Q: The target is a DUF86 domain-containing protein from Sporomusaceae: MVKRDVLERKLYQIEKSLRKIQVYTSMNYDEFISHPVARDVVEYNLFIIINCMIDIVNHIVADEELGEIDVLSDGFRILSDHGYWTKLQAAIYIKMVAFRNMIAHQYIDVDANVVYMILQEKLKDVETFKQQVIDKI

The starting binder is a nanobody: QVQLQESGGGLVQAGGSLRLSCAASGYTDSIDIMGWYRQAPGKEREFVAAISRSGRTYYADSVKGRFTISRDNAKNTVYLQMNSLKPEDTAVYYCAADLEGSWGFDYWGQGTQVTVSS

In silico complex, binder last:
């Protein structure tokens, strides 16, 4: 059984990482690209956020015995099948896992311009995930 | 599925101008960011410019002040006005689009050649 306290602690970890990168949202493009550490701090905390999302999903799937997870993104599809979110929303979360995999693999440097545009345009997807989990627990 | 089609490339003398267009077709309601990358012979593909659905613009330093990106959301078309062109702007220019919720560009055009002669 998934304990509410465990899920709330992981949601809090997501919130902490969001607050850490929020200071960089006020940077314009030139400042961000030339900054000695901003890209690294944002990229690392996005990695932490998505790993926490995966952990939350895996806990729910395992505790409620909803299926087997073979790849990191499977749990998001499984929870969609069980009414946690729509198939469209699951596709969004699966794409976030793909971004996390790009960070984890040493063969491809993540484009700093993509990191900046995620910071400016895509953080609402993390907020949506948090709310959808909160609404279900 | 989204398909992207570039147009407007060609040969131009240094100091000249070109305007590129990229029209998106298919299931376009979810397109969020549209933009341009370029690839010169022997180099890696590099970012040029992008524009969000809300109209926020992003430019590489090498083109800032010379290039202007704009979009017509009703036509799902992005434009790149390229002024004060230099020989180093010679490349294949690729249109790119992401969907709402995507954390990276999902769709790419086939590219249009821009050649700037000295």
């Amino acid at each position: 059984m998934v304990k509410r306290d465990v899920l709330e602690r992981k949601l809090y970890q997501i919130e902490k990482s969001l607050r850490k990168i929020q200071v960089y949202t006020s940077m314009n493009y030139d400042e961000f690209i030339s900054h000695p550490v901003a890209r690294d701090v944002v990229e690392y905390n996005l990695f932490i956020i998505i790993n926490c999302m995966i952990d939350i999903v895996n806990h729910i799937v395992a505790d409620e015995e909803l299926g087997e997870i073979d790849v990191l993104s499977d749990g998001f599809r499984i929870l969609s099948d069980h009414g946690y979110w729509t198939k469209l929303q699951a596709a969004i979360y699966i794409k976030m896992v793909a971004f996390r995999n790009m960070i984890a693999h040493q063969y491809i440097d993540v484009d700093a311009n993509v990191v900046y545009m995620i910071l400016q345009e895509k953080l609402k997807d993390v907020e949506t995930f948090k709310q959808q989990v909160i609404d279900k627990i | 599925q989204v398909q992207l089609q570039e147009s407007g490339g060609g040969l131009v003398q240094a100091g000249g101008s070109l305007r590129l267009s990229c029209a998106a077709s298919g299931y376009t309601d979810s397109i969020d960011i549209m933009g341009w990358y370029r690839q010169a012979p022997g180099k890696e593909r590099e970012f040029v410019a992008a524009i969000s659905r809300s109209g926020r613009t992003y430019y590489a330093d090498s083109v800032k002040g010379r290039f202007t990106i704009s979009r017509d959301n009703a036509k799902n078309t992005v434009y790149l006005q390229m002024n004060s062109l230099k020989p180093e702007d010679t490349a294949v220019y690729y249109c790119a689009a992401d969907l709402e919720g995507s954390w990276g560009f999902d769709y790419w055009g086939q590219g249009t050649q821009v050649t700037v002669s000295s």

Where do they meet?

A: At a mostly helical site, where target M96, F99, M117 and I118 lie near charged K95, E121 and K122. All three CDRs and some framework residues take part. Numbering is sequential along each chain, without antibody conventions. Every structure and binding outcome here is computed rather than measured.

Q: Binder D98, in CDR3, forms a salt bridge with target K122. Does predicted binding go down after D98M?

A: No, it rises sharply, and this candidate becomes the parent sequence. Methionine rests against K122, while binder A50 reaches target M117 and the binder's E100 backbone hydrogen-bonds to K122. Burying a carboxylate may cost more than the salt bridge repays.

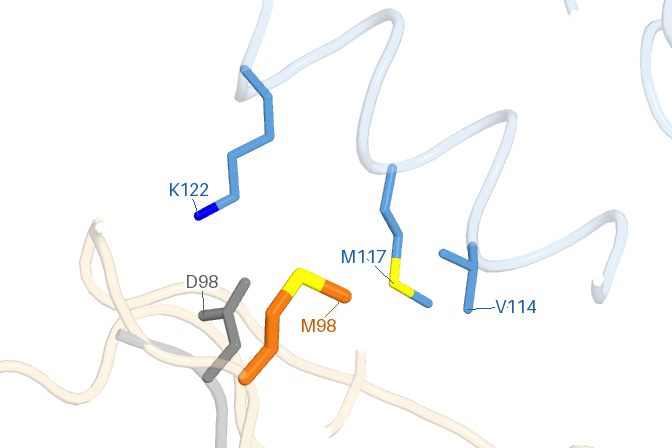
D98M near target V114, M117 and K122, with the old side chain gray, the new one orange and target residues blue. Throughout, dashed lines are the polar contacts of just the one model drawn; the text counts only contacts that most of the models share.

Q: Binder F105, in CDR3, lies against target V114 and M117. How does F105A compare with the parent sequence?

A: It is predicted to bind far more weakly. Alanine only grazes V114, and binder Y37 shifts from target D111 to N113. Removing the ring probably leaves a hydrophobic patch uncovered.

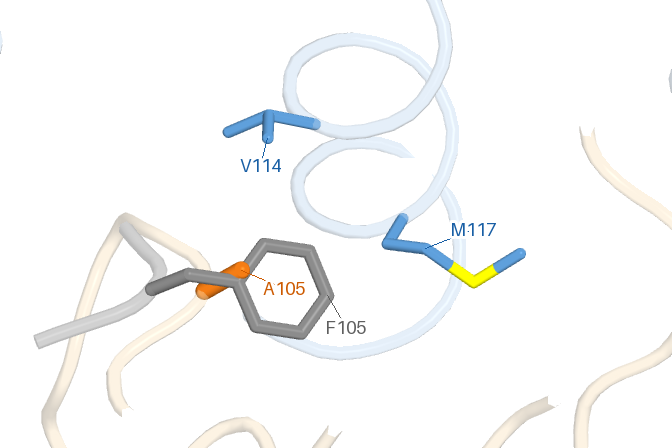
F105A beside target V114 and M117.

Q: Binder G104, in CDR3, just brushes target V114. Does G104I leave the target bound more firmly?

A: No, less firmly in the prediction. Isoleucine reaches target F99 and M102, but binder M98 loses K122. Its branching close to the backbone may disturb the loop.

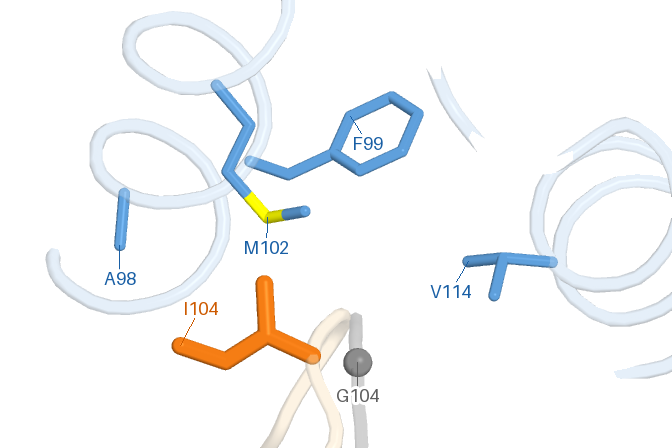
G104I among target A98, F99, M102 and V114.

Q: Binder E100, in CDR3, hydrogen-bonds to target K122 through its backbone. Does E100Q lower binding?

A: No, predicted binding stays about level, and the parent sequence stands. Glutamine keeps the backbone bond, so the charge seems to matter little.

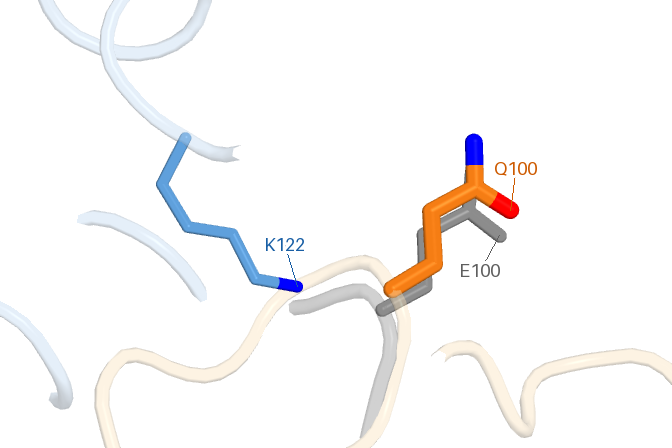
E100Q beside target K122.

Q: Binder W103, in CDR3, nestles among target L46, I50, M96, F99, I118, K122 and V126, and hydrogen-bonds to D125. Describe how W103N binds.

A: Far more weakly than the parent sequence, by prediction. The complex has no reliable modelled arrangement, so new contacts are unknown. Small, polar asparagine presumably cannot fill this largely hydrophobic pocket.

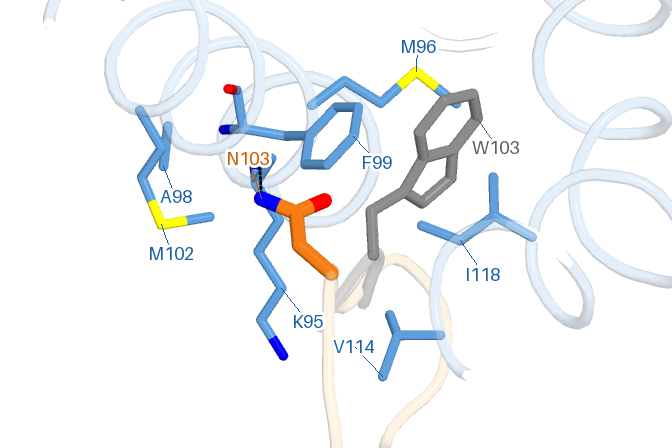
W103N with target K95, M96, A98, F99, M102, V114 and I118.

Q: In the binder's CDR2, S52 skims target E121, while Y58 hydrogen-bonds to E121 and lies against target Y116 and M117. Is the hold firmer with S52N+Y58M?

A: Yes, it is predicted to be firmer, making this the parent sequence. Binder N52 now hydrogen-bonds to E121, and M58 keeps Y116 and M117 while adding target Y29. The positions may be dividing the polar and hydrophobic work, though neither edit alone can take the credit.

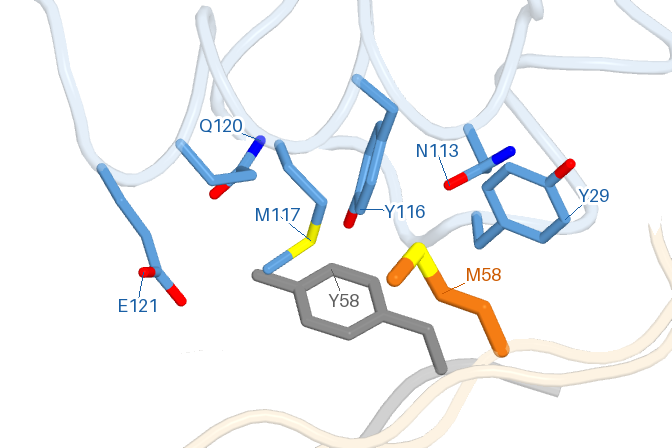
Y58M among target Y29, N113, Y116, M117, Q120 and E121.

Q: Binder S102, in CDR3, makes a backbone hydrogen bond to target K122, and W103 fills its pocket. Does binding fall with S102Q+W103Q?

A: Yes, predicted binding falls steeply, and the binder's placement is too uncertain to read contacts. Losing tryptophan probably suffices, given W103N, leaving the effect of S102Q unknown.

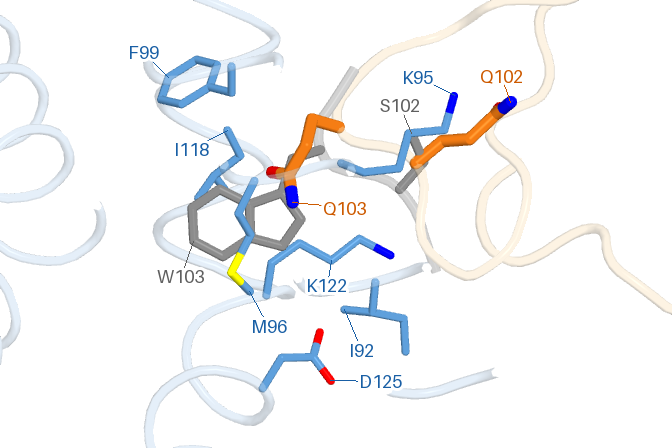
S102Q+W103Q with target I92, K95, M96, F99, I118, K122 and D125.

Q: In the binder's CDR3, G101 lightly touches target I92 and K95, and G104 brushes target V114. How does G101L+G104Y compare?

A: It is expected to bind about as the parent sequence does, and is not kept. Leucine meets target L88 and I92, and tyrosine meets target K95, A98 and M102. However, binder M58 loses target Y116, and binder L99 loses its backbone bond to target K122. Gains and losses may cancel.

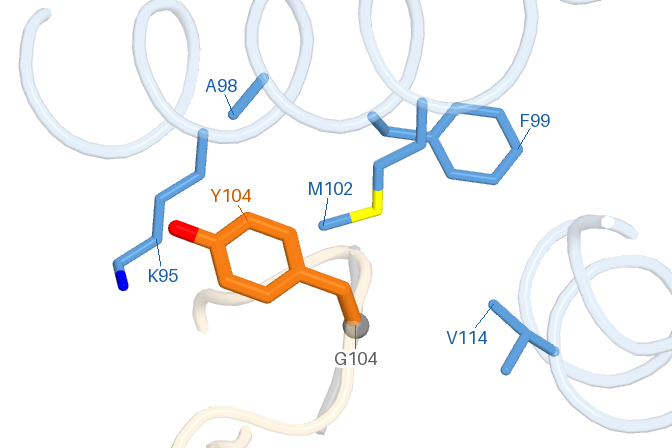
G104Y among target K95, A98, F99, M102 and V114.

Q: Binder D32, in CDR1, pairs with target K122 but sits near like-charged E121, and binder F105 covers target V114. Does D32K+F105S bind more firmly?

A: No, far less firmly in the model. Lysine forms a salt bridge with E121 instead, while serine makes no lasting contact. As with F105A, the missing ring is the likely cause, so the charge reversal cannot be judged separately.

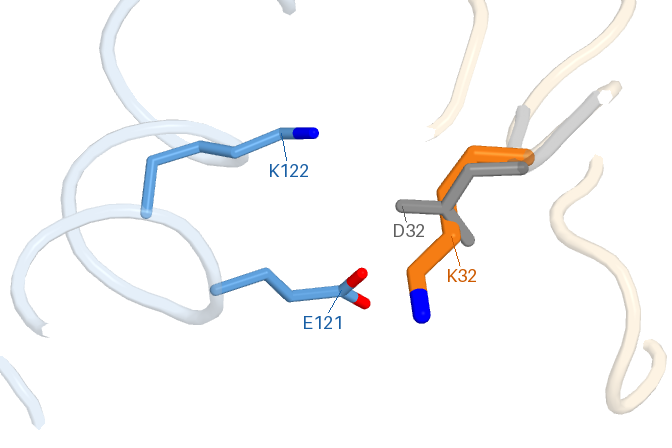
D32K beside target E121 and K122.

Q: Binder M98 now rests against target V114. Does reverting with M98D reduce binding?

A: Yes, predicted binding drops greatly. Aspartate regains the salt bridge with target K122 and touches target M117. This supports the inference that a nonpolar side chain suits these surroundings better than a charge pair.

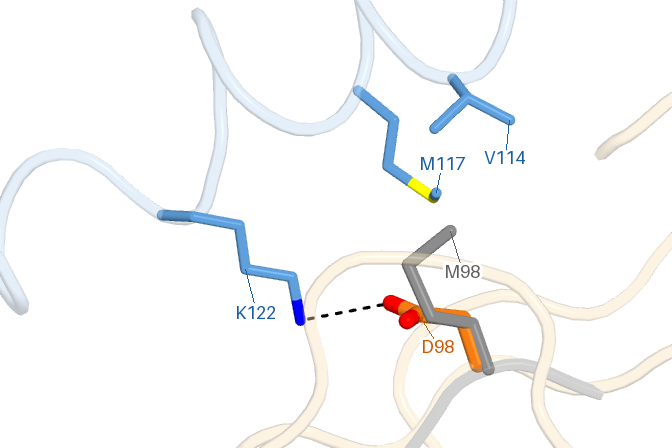
M98D near target V114, M117 and K122.

Q: Binder M58 lies across target Y29, Y116 and M117. Describe M58L against the parent sequence.

A: It is predicted to bind much more weakly. Leucine touches the same residues, and binder K64 loses some contact with target D30, which hardly explains so large a drop. Methionine's flexible, unbranched chain may simply fit better.

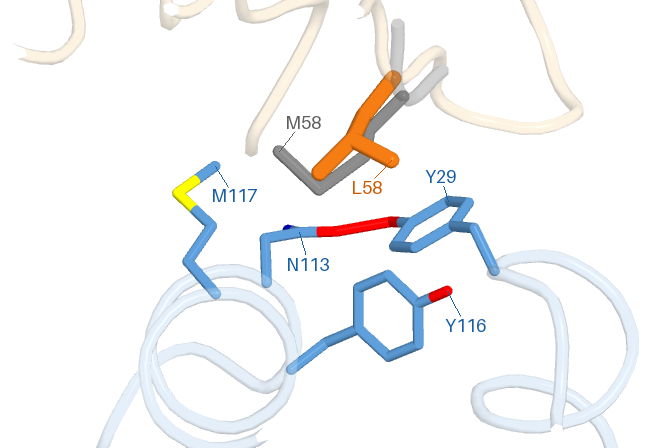
M58L among target Y29, N113, Y116 and M117.

Q: Binder F105 contacts target V114. Does F105Y give a firmer hold?

A: Yes, a firmer one is predicted, and this becomes the parent sequence. Tyrosine keeps V114 and also lies against target N113, hydrogen-bonding to it. The ring likely preserves the hydrophobic cover while its hydroxyl adds a polar partner.

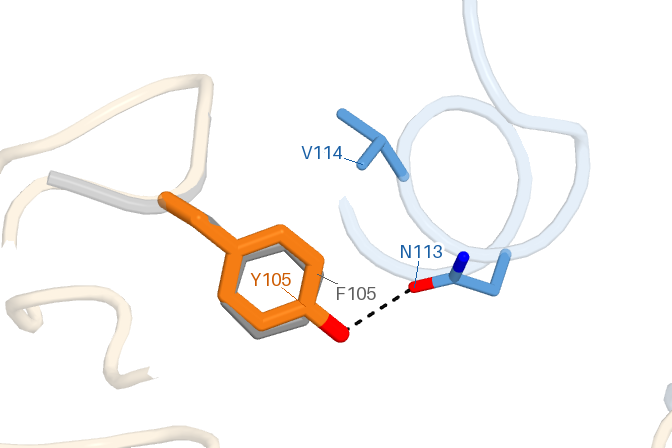
F105Y beside target N113 and V114.

Q: Binder M58 contacts target Y29, N113, Y116 and M117, and the binder's S102 backbone bonds to target K122. Does binding go down with M58Y+S102W?

A: Yes, far down in the prediction. Tyrosine gains target Q120 and a hydrogen bond to target E121, but gives up Y29 and N113. Tryptophan keeps the backbone bond and reaches target K95. Binder N52 and R56 also change contacts, suggesting that CDR2 is unsettled, though either edit could be responsible.

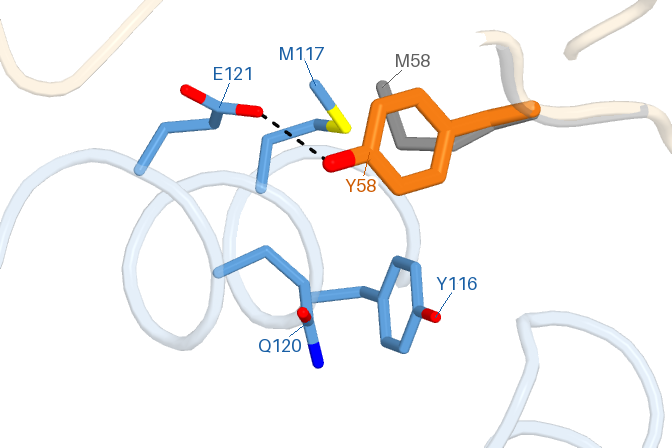
M58Y near target Y116, M117, Q120 and E121, with the old binder laid onto the new pose.

Q: Binder L99, in CDR3, bonds to target K122 through its backbone, and binder Y105 engages target N113 and V114. How does L99V+Y105F bind?

A: More weakly than the parent sequence, by prediction. Valine keeps the backbone bond, while phenylalanine retains only V114. Losing N113 is the likely reason, although valine may contribute.

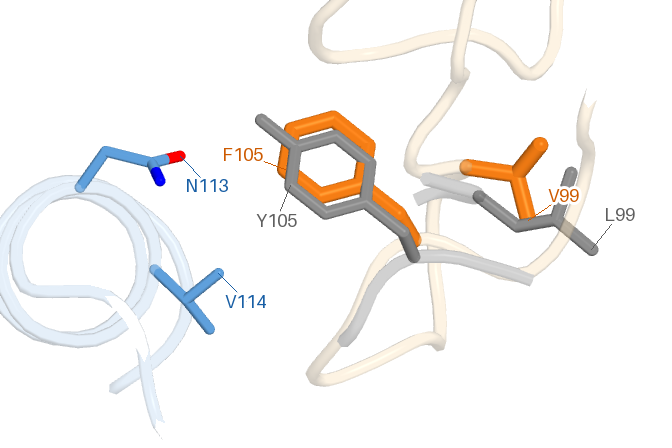
L99V+Y105F with target N113 and V114.

Q: Binder S102 has its backbone bond to target K122, and binder W103 occupies the pocket. Does S102D+W103I hold the target more firmly?

A: No, the modelled hold is far weaker. Aspartate forms a salt bridge with target K95, but both it and binder L99 lack backbone bonds to K122. Isoleucine reaches only target M96, F99 and I118, suggesting that hydrophobicity without tryptophan's size and hydrogen bond falls short, though the edits are not separated.

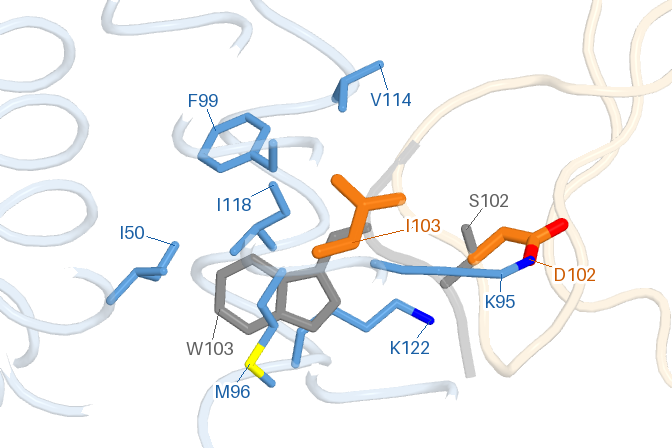
S102D+W103I among target I50, K95, M96, F99, V114, I118 and K122.

Q: Which candidate is best overall?

A: The one carrying S52N+Y58M+D98M+F105Y, with a confidently modelled interface and far better predicted binding than the start: QVQLQESGGGLVQAGGSLRLSCAASGYTDSIDIMGWYRQAPGKEREFVAAINRSGRTMYADSVKGRFTISRDNAKNTVYLQMNSLKPEDTAVYYCAAMLEGSWGYDYWGQGTQVTVSS

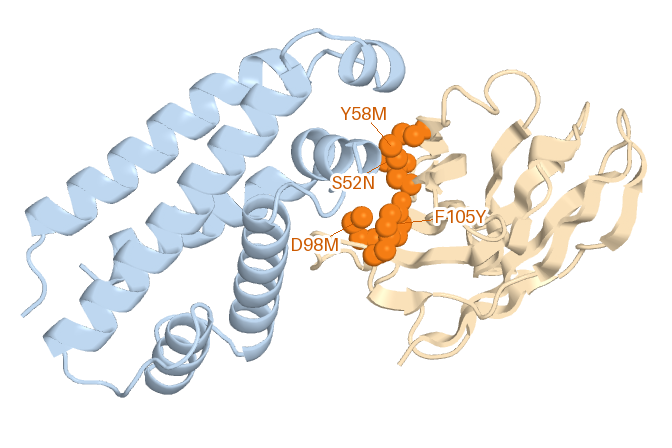
The final complex, with the target pale blue, the binder pale orange and side chains that differ from the start as orange spheres.

Q: What does this target want from a binder?

A: The predictions favor tryptophan at binder 103, filling the hydrophobic pocket and bonding to target D125, with the neighboring CDR3 backbone holding target K122. At binder 105 they favor an aromatic ring over target V114, preferably tyrosine to engage N113. They prefer methionine at binder 98, and at binder 58 against target Y29, Y116 and M117, alongside asparagine at binder 52 bonding to target E121. Binder 100 tolerates losing its charge.

They disfavor smaller residues at binder 103 or 105, aspartate at 98, leucine at 58 and isoleucine at 104. Extra contacts or salt bridges alone do not ensure better predicted binding.